Q: What is the target?

A: It is a TonB C-terminal domain-containing protein from Saprospirales, or possibly one domain of it.

Q: Here is the target sequence: MYGIRLIFSTSILFLALNSLQAQSFTSNPLAQDDLPKVFVLGDHEAQYEELLISYEQSLLQVCDLDMDKAFNVWMSMVEELEAYATTIDYDINGIRAWFHVFFDSDGSVDHIAFHLKPQSRNVDLDEFTAFLSSFINLYKVPMTTTNRYFNYTSVAFPSHYQQMKGEGN

And the starting minibinder, 82 residues long: MTKRELYVNMVIDPDEDEDPELLRLQLKSAMEWVAELIERYSEEAEEAEDEEEEEEAEEILEILEKALEKLMKLREKVEEAE

Predicted structure:
């Protein structure tokens, strides 16, 4: 499972390189058809690299560098994920992870690649994968864009986003 | 913290308990991300149509420059432990 260093290197480096290769020919539909919707970062290296090439714009870019907007879009999804976990009685409290999320232009989520941080290594990967998979089948970002996009950040549960909204600034 | 500070912190959130090779890669990626955004927001500040837009871009630049300093210090710690 820990070929992660090469994939993290490839993932992180290729995000920067993807912005330089704006005209690259994209998408191998066959490779994408074989890739699960949700997977552990490191398990599907070649197909993950195809996603990096195919999703050229970040969430921040599709939000026109409006960082407050990008933050709100992202944290609204995280908040909905937390609400979904509560609805199905799945305890995600204390989980910390890296999420690399790939969005279609209509707001649907095409893929999540995730990496559990060290303090969350006791989490059952098959259960967490199934949880995320069922969530993205139900979820759509209430924003449409011209292009598909990605976001790659750490997430900690609980996120405390509701508390932050109530406190103002 | 402001939303902008929180957003930057979520992207540049290296875990010092992580595998050292992975931590090094996280730091490299975070520094490249910060450097790219410093360039883009510098352009926003230069192209700003009014003082308020310029101040917003400059506020973000301050956040990014502090983030870069933090990342450089952590990288030094990681390199010294090797």
């Amino acid at each position: 499972m820990y070929g992660i260093r090469l994939i993290f290197s490839t993932s992180i480096l290729f995000l920067a390189l993807n912005s330089l290769q704006a005209q690259s020919f994209t998408s191998n539909p066959l490779a994408q058809d074989d890739l699960p919707k949700v997977f552990v970062l490191g398990d599907h290296e070649a197909q993950y690299e195809e996603l990096l090439i195919s999703y050229e714009q970040s969430l921040l870019q599709v939000c026109d560098l409006d960082m407050d907007k990008a933050f709100n879009v992202w944290m609204s999804m995280v908040e909905e994920l937390e609400a979904y976990a509560t609805t199905i009685d799945y305890d995600i409290n204390g989980i910390r992870a890296w999420f690399h999320v790939f969005f279609d232009s209509d707001g649907s989520v095409d893929h999540i690649a995730f990496h559990l941080k060290p303090q969350s290594r006791n989490v059952d990967l098959d259960e967490f994968t199934a949880f995320l998979s069922s969530f993205i089948n139900l979820y759509k970002v209430p924003m449409t864009t011209t292009n598909r996009y990605f976001n790659y950040t750490s997430v900690a549960f609980p996120s405390h986003y509701q508390q932050m909204k109530g406190e103002g600034n | 913290m402001t939303k902008r500070e929180l957003y930057v912190n979520m992207v540049i959130d290296p875990d010092e308990d992580e595998d050292p090779e992975l931590l090094r890669l996280q730091l490299k990626s975070a520094m490249e991300w910060v450097a790219e955004l410093i360039e883009r927001y510098s352009e926003e500040a230069e192209e700003a149509e009014d003082e308020e837009e310029e101040e917003e871009a400059e506020e973000i630049l301050e956040i990014l420059e502090k983030a870069l300093e933090k990342l450089m210090k952590l990288r030094e710690k990681v390199e010294e432990a090797e």

What is the site like?

A: The target offers a hydrophobic helical patch around Met67 and Phe71, a strand containing Ser154, and a basic region with Arg96, Lys117 and Arg121. All structures and binding outcomes here come from computation, not measurement.

Q: With the starting design as the incumbent, how does L6A+Y7W+L22D+L37R fare?

A: It is predicted to weaken binding greatly. The binder shifts, its Trp7 reaching target Leu59 and Trp74 but lacking tyrosine's hydrogen bond to Asn151. Binder Asp22 loses the leucine's contact with target His115, and Arg37 trades packing against target Leu60 for a hydrogen bond to Ser58. No single change can be blamed.

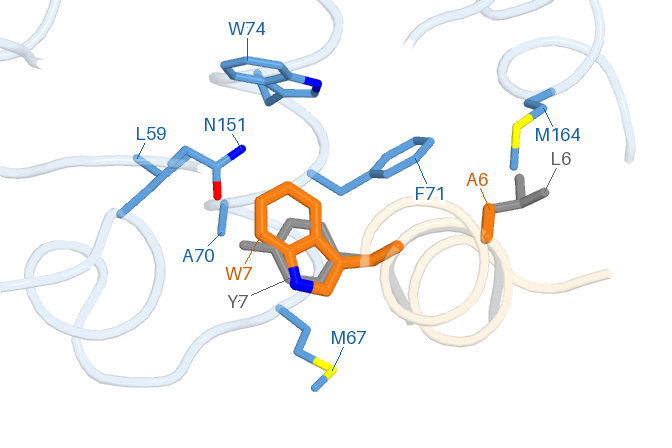
Y7W and L6A near target Met67, Phe71 and Met164, with old side chains gray, new ones orange and target residues blue. The close-ups each come from a single predicted structure, whose polar contacts are dashed; some don't hold up in repeat predictions, and the text doesn't count them.

Q: What about T2G+M10I+L22I+Q26A?

A: This mutant is predicted to be very harmful, and it cannot be placed reliably on the target. The incumbent's Met10 lies against target Phe71, Trp74 and Met75 while pairing backbones with Ser154. A branched isoleucine may fit poorly there, though the other changes could matter too.

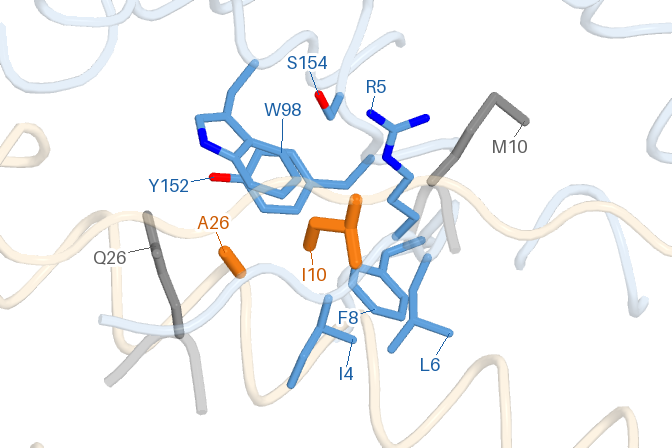
M10I and Q26A, with target Trp98, Tyr152 and Ser154.

Q: And Y41L alone?

A: Binding is predicted to weaken sharply, with no dependable bound arrangement. Binder Tyr41 rests on target Leu65 and Met67 and hydrogen-bonds to the Leu65 backbone. Leucine is hydrophobic but shorter and has no hydroxyl, which suggests that the ring's reach or its polar tip matters.

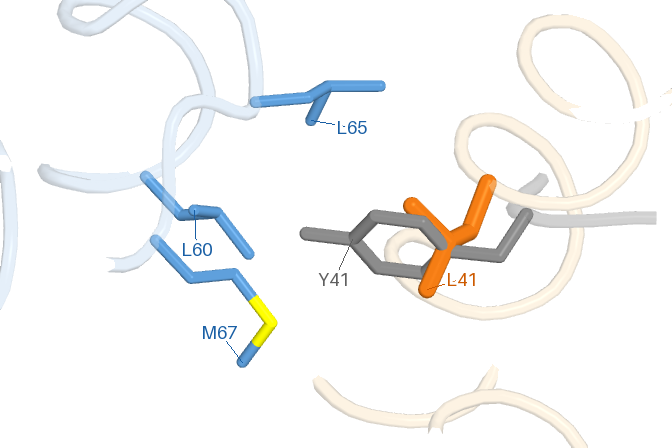
Y41L beside target Leu60, Leu65 and Met67.

Q: What does P14W do?

A: It is predicted to do considerable harm. Binder Trp14 packs against target Trp98, which the proline only grazes, but the binder moves: its Asp13 leaves target Trp98 and its Met10 leaves target Trp74. Proline's rigidity may hold the loop in a useful shape.

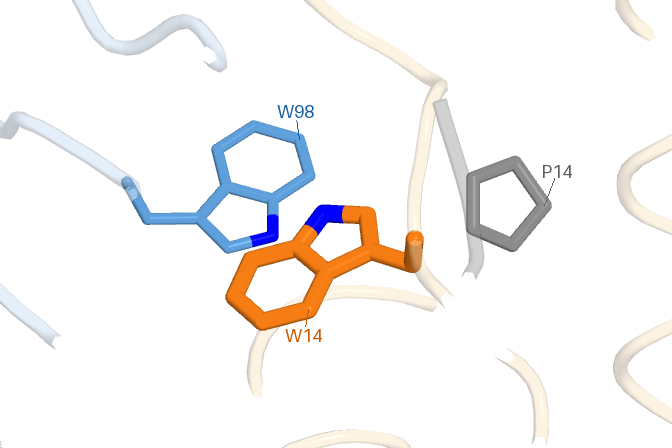
P14W next to target Trp98.

Q: How about E21M?

A: That is predicted to weaken binding. Neither side chain at binder position 21 touches the target consistently, so direct contacts do not explain it. Elsewhere, binder Asp13 loses its backbone hydrogen bond to target Lys117.

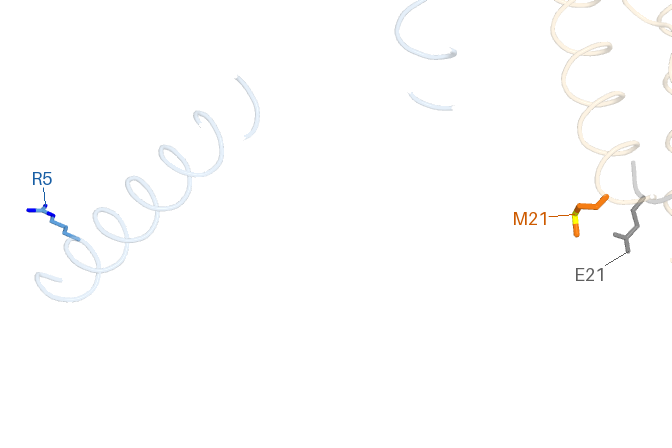
E21M, shown with target Arg5.

Q: And D15P?

A: The change is predicted to be harmful. Binder Asp15 touches target Pro118, whereas proline makes no lasting contact. The binder shifts, and its Asp13 loses the salt bridge to target Arg96 and the backbone hydrogen bond to Lys117. Proline may constrain the loop unfavorably here.

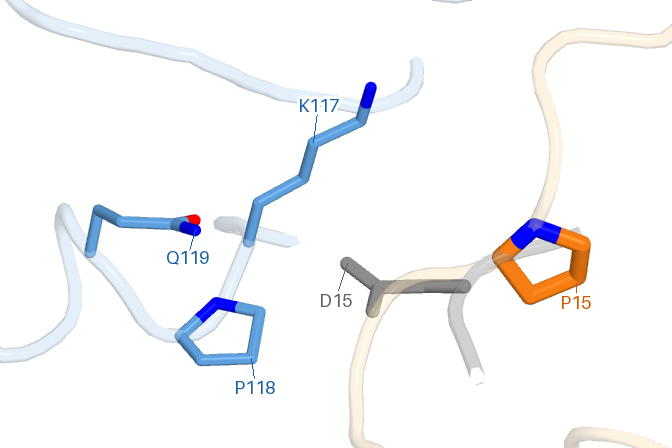
D15P near target Lys117, Pro118 and Gln119.

Q: What happens with Y7F+E18D+S29G+R40K?

A: Binding is predicted to weaken. Binder Phe7 keeps target Ala70 and Phe71 but loses Met67 and the hydrogen bond to Asn151, while binder Lys40 settles against target Leu65. The binder's shorter Asp18 hydrogen-bonds to target His115 instead of bridging to Arg121, a possible cost that this mutant does not isolate.

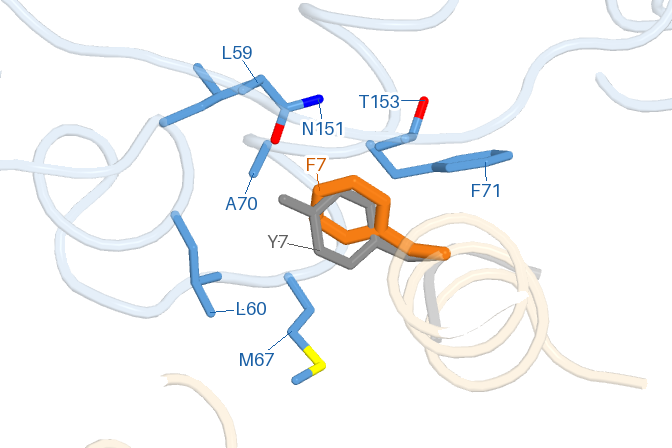
Y7F among target Met67, Ala70, Phe71 and Asn151.

Q: How does L6R+D13Y+L22F+K28I compare?

A: It is predicted to weaken binding substantially. Binder Arg6 keeps the leucine's partners, and Phe22 adds contact with target Trp98. Binder Tyr13, however, forfeits aspartate's salt bridges to target Arg96 and Lys117 and its hydrogen bond to Ser154. Losing an acid that faces basic residues is a plausible cause.

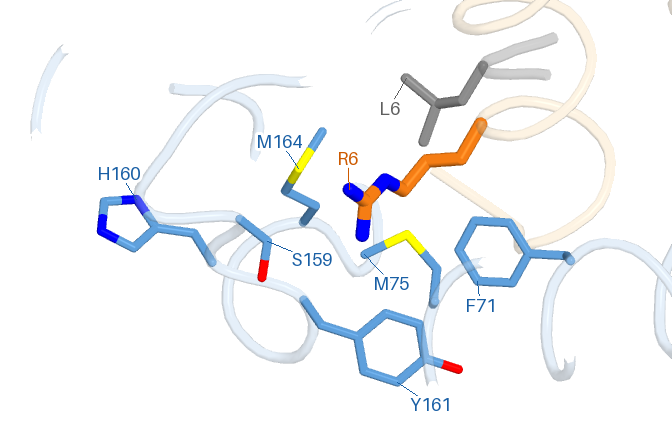
L6R with target Phe71, His160 and Met164.

Q: And R4Y+E18V+K28W+Y41I?

A: This is predicted to be very harmful, and the binder's placement becomes uncertain. The changes remove the charges that pair with target Asp68 and Arg121, along with the hydroxyl that bonds to the target's Leu65 backbone. Any of those losses could contribute.

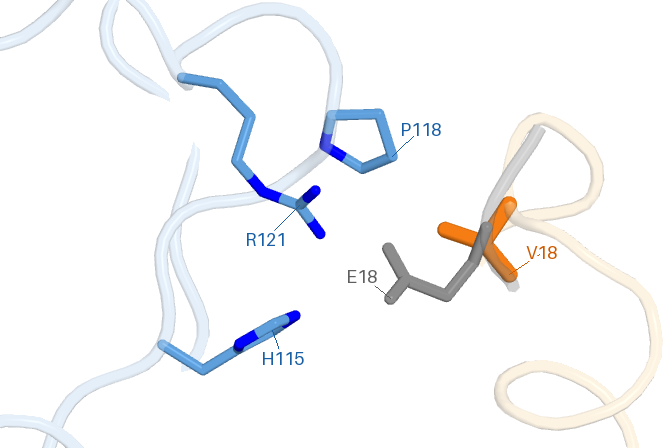
E18V overlaid on the earlier design's pose, near target His115, Pro118 and Arg121.

Q: What about Y7F+L25R+R40K+K70R?

A: It is predicted to strengthen binding, and it becomes the incumbent with all four changes. In a shifted pose, binder Arg25 forms a salt bridge with target Glu45 and lies against Tyr48, replacing leucine's contact with Ser9. Binder Lys40 hydrogen-bonds to the backbone of target Asp64 and Leu65. Binder Phe7 stays on target Ala70 and Phe71, and binder Arg70 has no stable partner. Since Y7F and R40K also occur in a losing mutant, Arg25 is an appealing explanation, but it is not isolated.

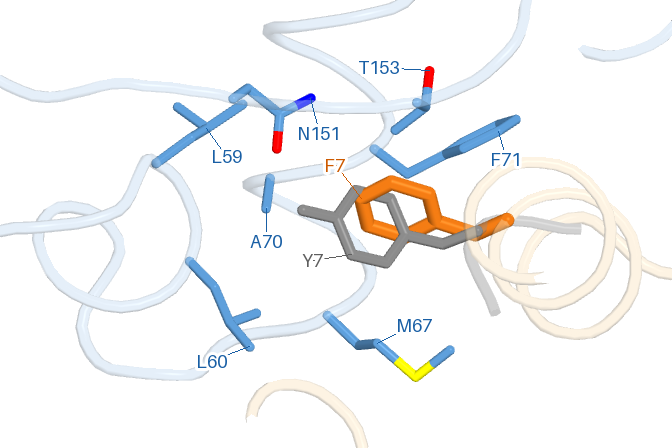
Y7F with target Leu60, Met67, Ala70 and Phe71.

Q: From there, what does M10G do?

A: It is predicted to weaken binding greatly. Binder Gly10 still pairs with the backbone of target Ser154, but methionine's packing against target Met75 is gone. Backbone hydrogen bonds seem insufficient without that side chain, and glycine may also loosen the binder's first helix.

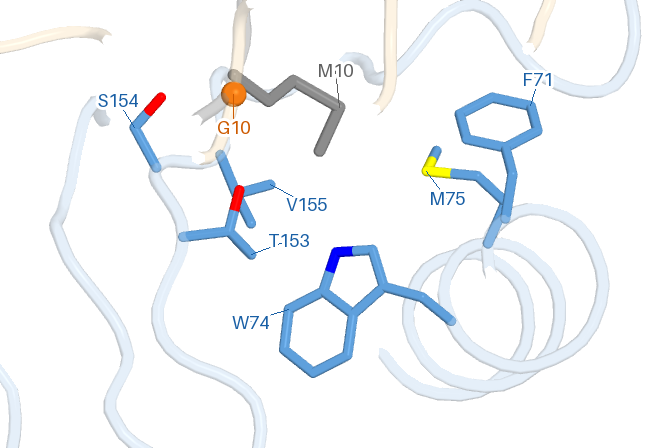
M10G near target Trp74, Met75 and Ser154.

Q: And L22H?

A: This change is predicted to be helpful and is carried into the new incumbent. Like leucine, binder His22 sits against target His115, but it also hydrogen-bonds to it and reaches target Leu41. A ring that can both pack and hydrogen-bond appears to suit this partly polar spot. Elsewhere, binder Asp17 and Trp33 gain contact with target Pro118 and Met67, respectively.

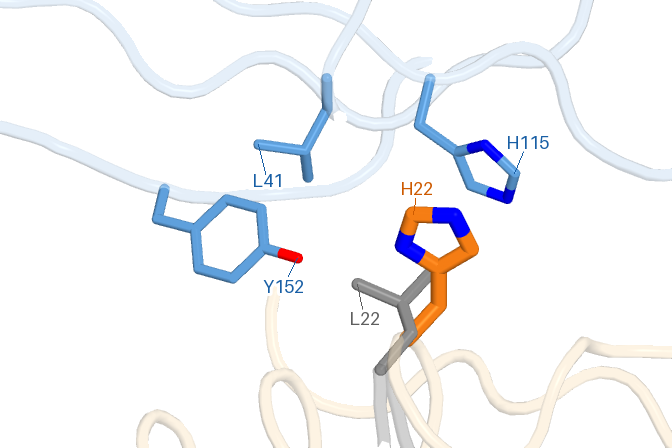
L22H beside target Leu41, His115 and Tyr152.

Q: How does D15G+Q26Y+S29F+K40M fare?

A: Binding is predicted to weaken markedly. In the incumbent, Asp15 forms a salt bridge with target Lys117 and a hydrogen bond with Gln119; glycine makes neither. Binder Met40 touches target Gln61 and Leu65 but cannot donate lysine's hydrogen bonds. These polar losses may outweigh the added packing of binder Phe29 against target Phe150.

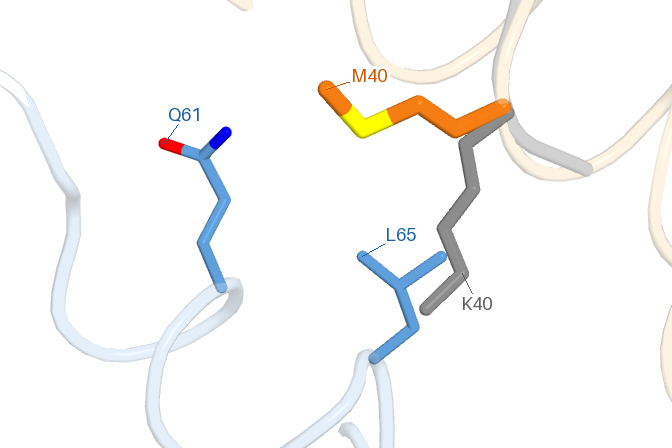
K40M near target Gln61 and Leu65, with the old binder overlaid on the new pose.

Q: What about E18D by itself?

A: It is predicted to be harmful. Binder Asp18 keeps the hydrogen bond to target His115 and adds contact with Pro118, but loses the salt bridge to Arg121. The charge is unchanged, so glutamate's extra methylene probably supplies the needed reach.

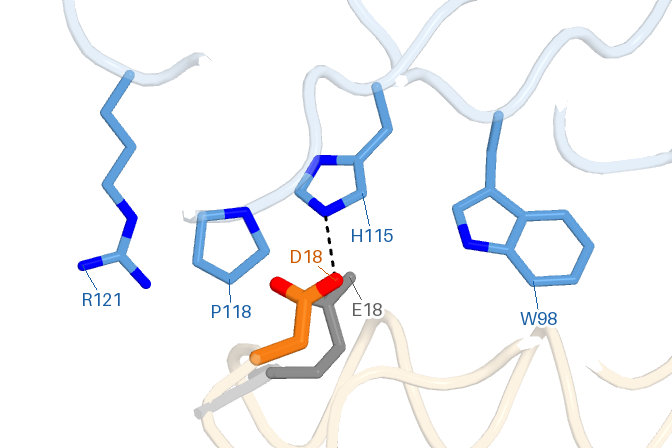
E18D with target His115, Pro118 and Arg121.

Q: And D15M?

A: That is predicted to weaken binding severely. Binder Met15 gives up aspartate's contacts with target Lys117, Pro118 and Gln119 and merely brushes Tyr152. The pose moves, and binder Asp13 loses its backbone hydrogen bond to target Lys117. Together with the proline result, this suggests that aspartate helps seat the loop.

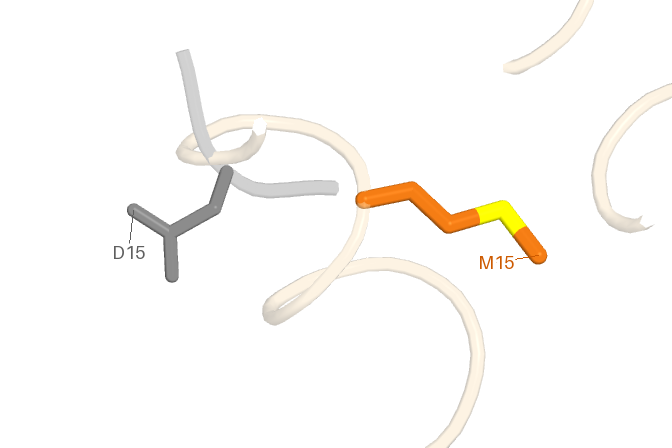
D15M with the old binder overlaid on the new pose and no target residue near enough to draw.

Q: What comes of K3F+D17E+H22N+Q26E?

A: The mutant is predicted to be very harmful. Binder Phe3 keeps target Phe71 but exchanges Met164 for Asp68. As the binder shifts, its positions 17, 22 and 26 all disengage, losing their contacts with target Pro118, Leu41, His115 and Trp98. The damage may be shared among the changes.

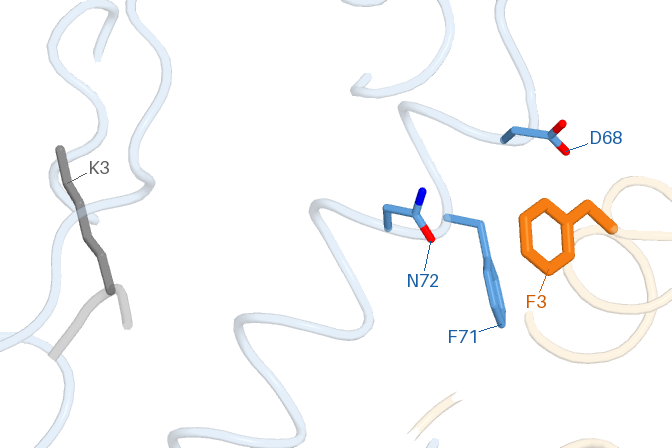
K3F near target Asp68, Phe71 and Asn72, with the old binder overlaid on the new pose.

Q: And L6V+D17A+E36F+Y41R?

A: It is predicted to weaken binding greatly, leaving no trustworthy pose. In the incumbent, Glu36 hydrogen-bonds to target Gln61, and Tyr41 to the backbone of target Leu65 and Met67. The result fits the earlier sensitivity of binder Tyr41, although the accompanying changes cloud the attribution.

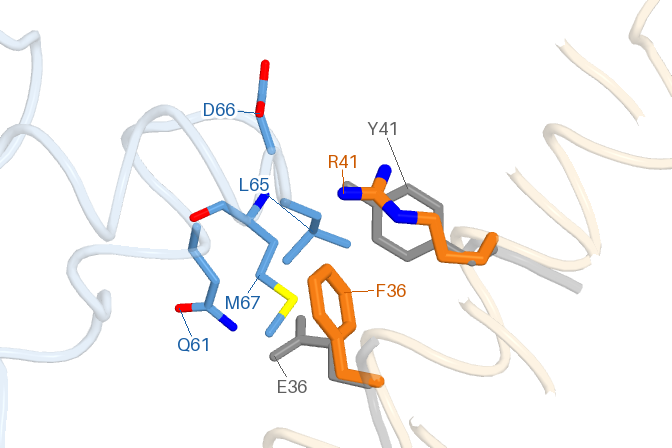
E36F and Y41R overlaid on the earlier design's pose, with target Gln61, Leu65 and Met67.

Q: How about D13Q+E18R+E21M+R25S?

A: These changes are predicted to do great harm. The binder's neutral Gln13 loses the salt bridges to target Arg96 and Lys117, and its Ser25 reaches neither target Glu45 nor Tyr48. Binder Arg18 pairs with Glu45, but the bridge to target Arg121 is gone. Binder Met10 also loses its backbone pairing with target Ser154. Disrupted charge matching is a likely contributor.

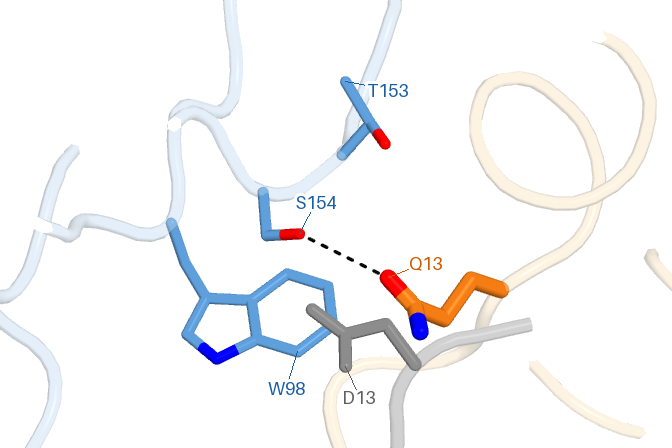
D13Q near target Trp98, Thr153 and Ser154, with the old binder overlaid on the new pose.

Q: Which design is best overall?

A: The predictions favor the starting design with Y7F+L22H+L25R+R40K+K70R, whose interface is modelled with confidence. Its sequence is: MTKRELFVNMVIDPDEDEDPEHLRRQLKSAMEWVAELIEKYSEEAEEAEDEEEEEEAEEILEILEKALERLMKLREKVEEAE

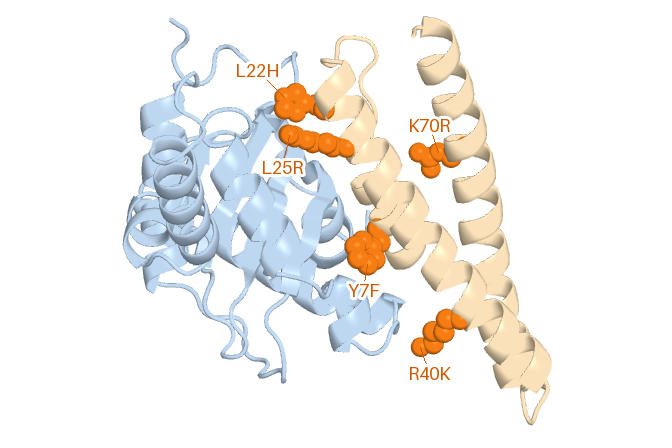
The whole final complex, with the target pale blue, the binder pale orange and side chains that differ from the start as orange spheres.

Q: So what does this target want from a binder?

A: At the target's hydrophobic patch, the predictions favor nonpolar side chains from the binder's first helix: Leu6, Phe7 and Met10, with the clearest evidence for Met10. Binder position 41 is best left as tyrosine, able to hydrogen-bond to the target backbone.

Facing the target's basic region, they favor an acidic binder loop, with Asp13, Asp15 and a Glu18 long enough to reach target Arg121. On the binder's second helix, His22 is preferred beside target His115. Binder Arg25 and Lys40 complement target Glu45 and the backbone around Leu65, though their support comes only from combined changes.

The predictions argue against removing the binder's loop acids, shortening Glu18, putting tryptophan in place of Pro14, stripping the Met10 side chain or replacing Tyr41. Extra packing appears to be a poor trade when it costs well-placed salt bridges and hydrogen bonds.